# Fitting a Nanobody to a Helix, Strand and Loop Surface

A protein surface that mixes charged side chains, hydrophobic groups and exposed backbone poses a chemical problem: a binder must cover the greasy parts while replacing the hydrogen bonds that the polar parts make with water. The site considered here, on the protein with UniProt accession Q8C9A2, was such a surface.

Target sequence: PPEETLSLWKGEQARLKARVVDRDTEAWQRDPSFSGLQKVGGVDVSFVKGDSVRACASLVVLSYPELKVVYEDSRMVGLKAPYVSGFLAFREVPFLVELVQRLQEKEPDLMPQVVLVDGNGVLHQRGFGVACHLGVLTELPCIGVAKKLLQVDGLENNALHKEKIVLLQAGGDTFPLIGSSGTVLGMALRSHDHSTKPLYVSVGHRISLEVAVRLTHHCCRFRIPEPIRQADIRSREYI

The binder was a nanobody of 125 residues, numbered sequentially rather than by an antibody scheme.

Starting sequence: EVQLVESGGGLVQPGGSLRLSCAASGFTFSSYAMYWVRQAPGKGLEWVSEISSSGDTIKYPDSVKGRFTISRDNAKNTLYLQMNSLRPEDTAVYYCARDSVLSYGWGYDYWFDPRGQGTLVTVSS

Computed backbone of the complex, before any changes:
Amino acid sequence: PPEETLSLWKGEQARLKARVVDRDTEAWQRDPSFSGLQKVGGVDVSFVKGDSVRACASLVVLSYPELKVVYEDSRMVGLKAPYVSGFLAFREVPFLVELVQRLQEKEPDLMPQVVLVDGNGVLHQRGFGVACHLGVLTELPCIGVAKKLLQVDGLENNALHKEKIVLLQAGGDTFPLIGSSGTVLGMALRSHDHSTKPLYVSVGHRISLEVAVRLTHHCCRFRIPEPIRQADIRSREYI
Amino acid sequence: EVQLVESGGGLVQPGGSLRLSCAASGFTFSSYAMYWVRQAPGKGLEWVSEISSSGDTIKYPDSVKGRFTISRDNAKNTLYLQMNSLRPEDTAVYYCARDSVLSYGWGYDYWFDPRGQGTLVTVSS
């Protein structure tokens, strides 16, 4: 993409990053059993293989703690922004915001109290991943849940990292992802007793890292949290 | 029982050097990545260095990179921290720690669980 576009995107990320809230803002977040949490959202954008224009964006809302789908909305969408590493959100977030707006119009009582996003939050090249981007634009609490380690700020998938993964023995076990500044950027989480590949959880918006990790773990019937898994399933059915 | 005993701290002038040692017992030292962490007066724990079980992979925060060198001797069950070009802001109690796993529900300040008394490093004119 043109250098002008990248410069504008970097500026937009910086401007929106200032709005991120990385602490708990909701009463249910402060409750040890998440009393008051009834609706958890998941989002996905799946791309048509070999097609630079078409994708399917999905939003699901699940009951909590039952993790049953109570709302779904999937739409084929036309991509306008090119793929660029570190700027993925510019391809995806407009469609996800639209799905949230449609939910507000169609079934406002089903609005989720938190959204799990397949991708990173503050664990990002500029501290502002897709989960942050969606969270700030919708003002919903958002959690980034990535399947692979993003190797930024001194984080590397090296022997140190692999040794820590081996130490994760049970679902709920974690270790911190500490950047070069000494800041904790996220947590590696073994999400299920039978899953040896961890998830990488980071704050998106309006949630603490501790609550984000705990909720992500509670949403896992499998390695991938159910809200994200159900959104992915719906997207793939359309393409 | 896991035991980690730190030594080598002391009073040093800015620009000086110290070498810290950590004697480990009660676990298979050569199987674990190890850390140095520090606690300045009135502050929480700060990661200072990390070294893989073999010693081949090493990581430092920006605040100490280029000045501190972590090493280990697996035959002697000993971890080291060579600190050069010391600054007043390096003043802290230094602890070694073993790589560990947390069950969720812990606050950020408790993820580093030092086991010993630490060794005090004071950098002052």

Nothing was measured at the bench; all structures and outcomes were computed predictions. Each variant was made from the best design so far, called the parent. The starting design could not be placed on the target with confidence.

## The CDR2 and CDR3 loops

The first variant was T57→M + G107→H + Y108→I, at positions with no assignable contacts in the starting design. Carrying these mutations, the binder was predicted to fare as poorly as its parent. It still lacked a reliable pose, so no structural explanation was available, and the mutations were dropped.

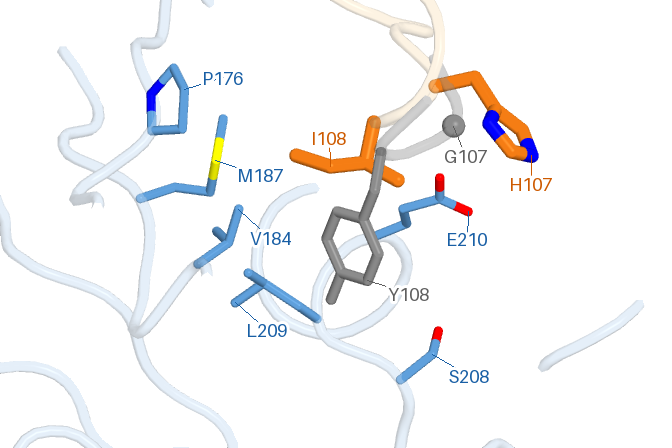
Binder mutations G107→H + Y108→I, with old side chains in gray, new ones in orange and target residues, including P176, V184, M187 and L209, in blue. Only one of the repeated predictions is pictured each time, with dashes for its possible hydrogen bonds; the text counts only contacts that most of the models share.

K59→R + Y104→G + G105→T also replaced residues with no defined partners. This combination pushed predicted binding sharply upward and became the parent. R59 hydrogen-bonded to the backbone of target I178, despite lying near the positive charge of target K164. G104 only grazed target G172 and D173, and T105 brushed target T174 and M187. Arginine's reach may have supplied an anchor, or the relocated glycine may have let CDR3 settle, but these contributions were not separated.

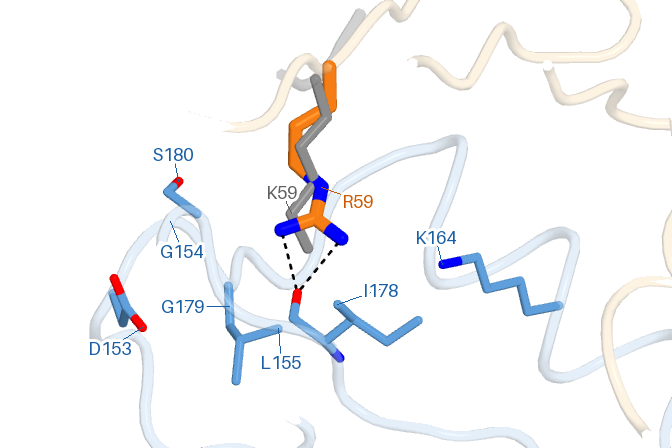
Binder mutation K59→R, shown with target residues including G154, K164, I178 and S180.

## The hydrophobic patch and its margins

A23→T + W47→F altered the framework, where A23 had no persistent partner and W47 rested against target I178. The predicted outcome was no real change in binding, and the parent was kept. F47 still covered I178, suggesting that a smaller aromatic ring could serve in this setting.

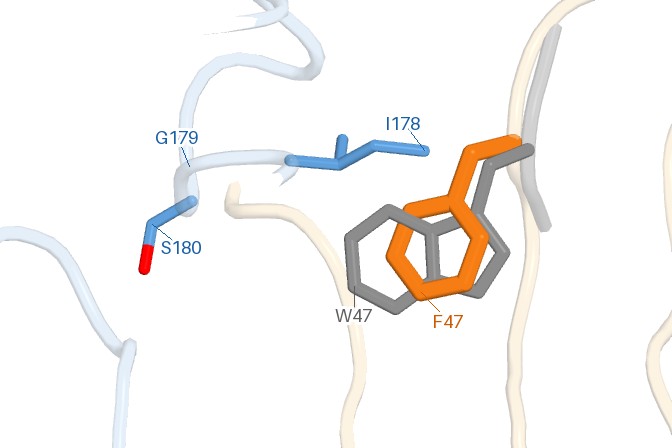
Binder mutation W47→F beside target I178, G179 and S180.

Y108→L + W111→A replaced two CDR3 aromatics. Y108 had lain against target I178 and V184, and W111 against target K164, F175 and P176. In the prediction, this mutant looked equivalent to the parent, and it was not adopted. L108 now met target M187, while A111 retained P176. Elsewhere, binder Y35 gained a hydrogen bond to target K164 and binder W106 reached target T174, which may have offset the lost aromatic surface.

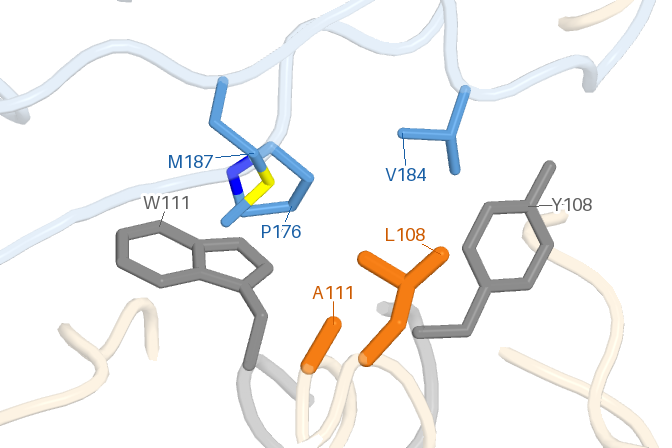
Binder mutations Y108→L + W111→A, with the old binder laid onto the new pose, near target P176, V184 and M187.

In P61→A + S100→T, the framework proline had only skimmed target S180, and the CDR3 serine had made no lasting contact. The pair greatly strengthened predicted binding and was carried forward. Its own contacts were too light to explain this: A61 still skimmed S180, and T100 grazed target T174 and F175. Binder Y35 gained a hydrogen bond to target K164 and binder W111 reached target V184, although binder D62 approached the like charge of target D153. Removing proline's constraint or adding a branched threonine may have adjusted the backbone and seated other residues better.

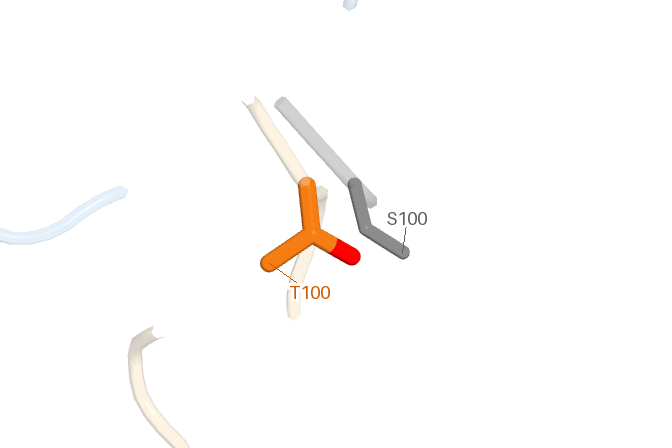
Binder mutation S100→T, with no target residue near enough to draw.

## The framework around the contact face

A24→T + W47→F paired a noncontacting position with the tryptophan lying on target I178. With these mutations, the binder was essentially unchanged in predicted binding, and the parent stood. Phenylalanine again preserved the I178 contact. A new hydrogen bond from the backbone of binder Y60 to target S180 brought no evident advantage.

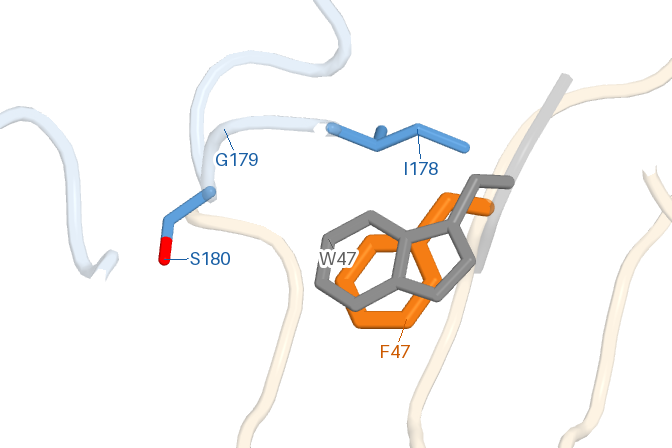
Binder mutation W47→F with target residues I178, G179 and S180.

L120→Q changed a framework leucine that did not engage the target. It moved predicted binding in neither direction and was not kept. Q120 likewise stayed out of the interface, the probable reason for its neutrality, although the hydrogen bond between binder Y35 and target K164 disappeared.

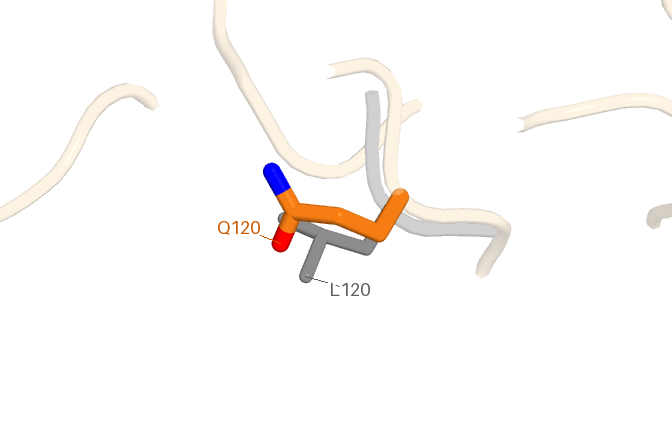
Binder mutation L120→Q, with no target residue within drawing range.

## Contacts along the target backbone

T57→S + R59→N shortened two CDR2 side chains. T57 had touched target L160, while R59, near target K164, had hydrogen-bonded to the backbone of target G154 and I178. The outcome was a large predicted loss of binding, and the variant was discarded. No dependable pose remained. Asparagine may have been too short to replace arginine, and serine lacked threonine's methyl group for packing; either could have been responsible.

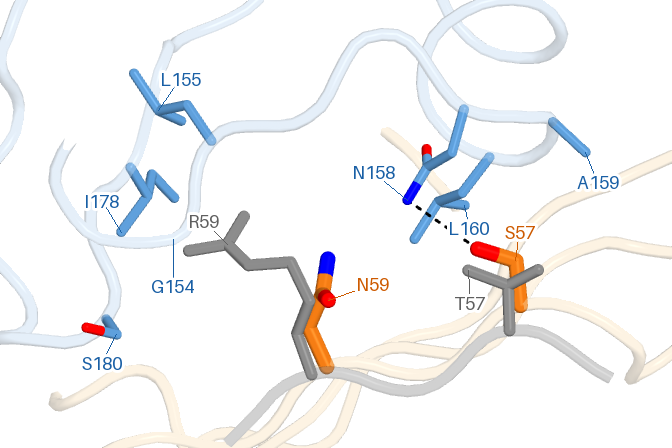
Binder mutations T57→S + R59→N, with target residues including G154, N158, L160 and I178.

V5→Q + L102→T combined a noncontacting framework position with a CDR3 residue whose backbone hydrogen-bonded to target T174. This mutant looked like an improvement in the prediction and became the parent. T102 kept the backbone bonds and added a side-chain hydrogen bond to T174. Binder V101 gained packing against target F175, and binder S103 switched its hydrogen bond from target D173 to the backbone of target G172, while binder R59 lost its bond to target G154. A small hydroxyl side chain plausibly suited this polar strand better than leucine, though a contribution from Q5 could not be excluded.

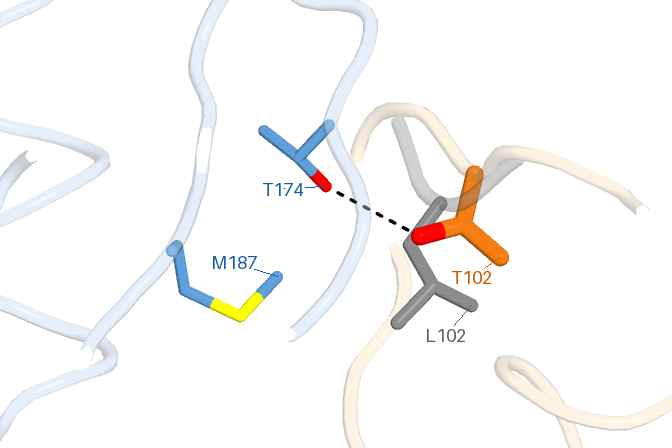
Binder mutation L102→T beside target T174.

## The framework and the helix-facing side

In P14→A + W47→F + L79→F, only W47 had contacted the target, at I178 and now also S180. The combination weakened predicted binding and was rejected. F47 held I178 but lost S180, and binder T102 lost a backbone hydrogen bond to target T174, although binder D99 gained a salt bridge to target K164. Because F47 had been tolerated twice, the cause may have been the new parent's reliance on S180 or the accompanying mutations, particularly added bulk at the normally buried position 79.

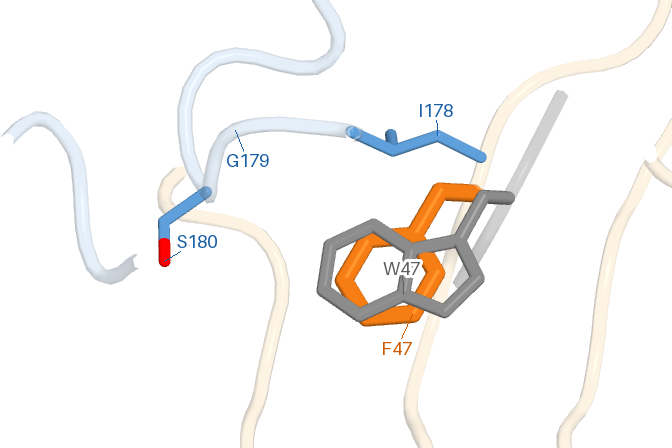
Binder mutation W47→F, drawn with target I178, G179 and S180.

S52→Y enlarged a CDR2 residue that sat against target L160. Carrying it, the binder was severely impaired in predicted binding, and the parent was retained. The variant could no longer be placed reliably. This single mutation implicated position 52 directly, probably because a tyrosine ring could not fit so close to the target helix.

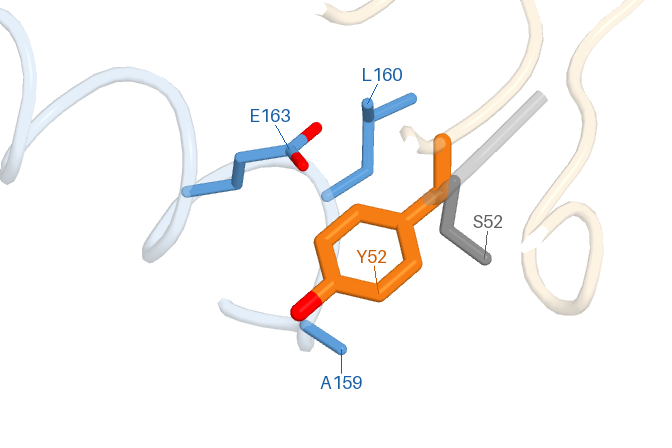
Binder mutation S52→Y near target A159, L160 and E163.

P88→T replaced a framework proline with no target partner. It left predicted binding about where it was and was set aside. T88 made no contact either, yet the salt bridge between binder E50 and target K164 vanished, and binder Y108 gained a hydrogen bond to the backbone of target G182. Such distant shifts may have reflected variation between predictions.

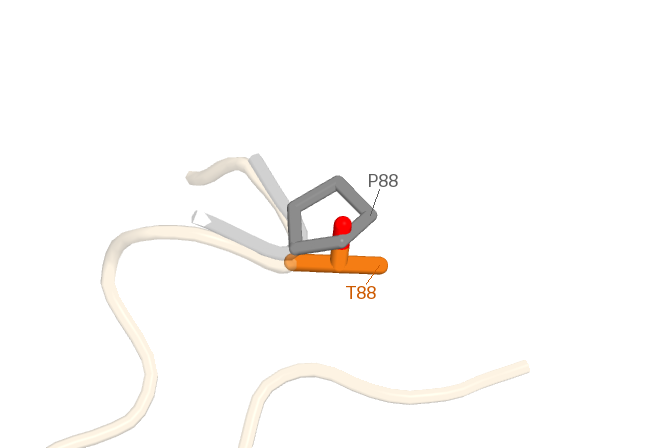
Binder mutation P88→T, with no target residue close enough to appear.

## The base of CDR3

D99→Y replaced an aspartate lying against target K164 and L167. The computed outcome was no appreciable change in binding, so D99 stayed. Y99 kept both partners, reached target F175 and hydrogen-bonded to the backbone of K164. However, binder V101 lost its packing on target D173 and F175, suggesting that the ring merely traded one set of contacts for another.

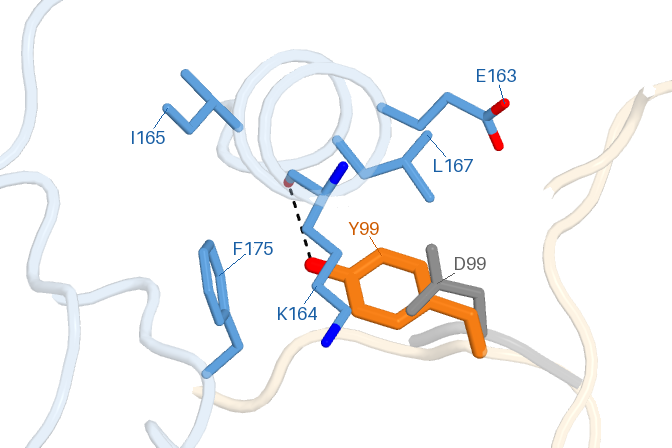
Binder mutation D99→Y among target residues including K164, L167 and F175.

L45→R + F112→Y changed a framework leucine outside the interface and a CDR3 phenylalanine resting on target I178. The pair greatly weakened predicted binding and was not retained. Neither new residue held a target contact, and binder Y35, D99 and V101 all lost packing. The added hydroxyl may have been unwelcome beside isoleucine, or arginine may have disturbed the framework surface supporting CDR3.

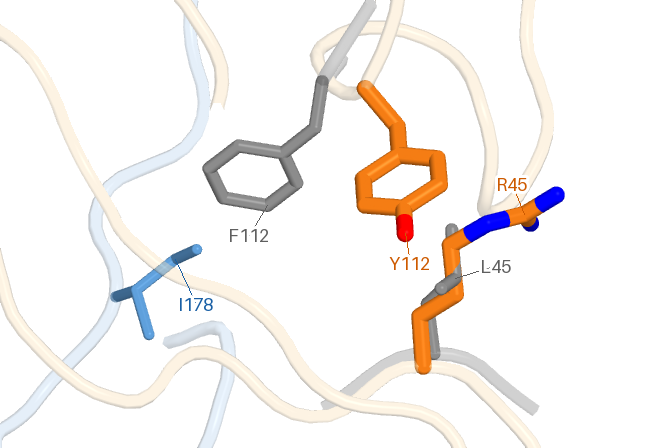
Binder mutations L45→R + F112→Y, shown with target I178.

## The assembled interface

The best design was the parent established by V5→Q + L102→T, which also carried K59→R + Y104→G + G105→T and P61→A + S100→T. It had a confidently modelled interface and was predicted to bind far better than the start.

Final sequence: EVQLQESGGGLVQPGGSLRLSCAASGFTFSSYAMYWVRQAPGKGLEWVSEISSSGDTIRYADSVKGRFTISRDNAKNTLYLQMNSLRPEDTAVYYCARDTVTSGTWGYDYWFDPRGQGTLVTVSS

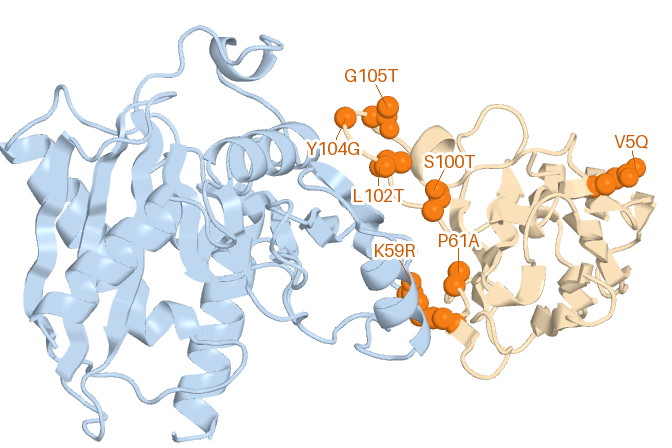
The final complex, with the target in pale blue, the binder in pale orange and side chains that differ from the start as orange spheres.

Against the target helix, the predictions favored small residues at binder S52 and T57 beside target L160. Polar partners completed this face in the final model: binder S53 hydrogen-bonded to target E163, and binder E50 paired with target K164. Along the target strand, the favored arrangement was hydrophobic packing from binder V101 followed by hydrogen bonds from T102 and S103, with a long donor, binder R59, reaching the backbone of target I178.

Binder aromatics W47, W106, Y108, W111 and F112 covered the hydrophobic surface around target P176, I178, V184 and M187, although positions 108 and 111 tolerated smaller nonpolar residues in an earlier parent. The predictions disfavored bulk at binder position 52, shortening 57 and 59 together, combining a charge at 45 with a hydroxyl at 112, and the framework combination P14→A + W47→F + L79→F.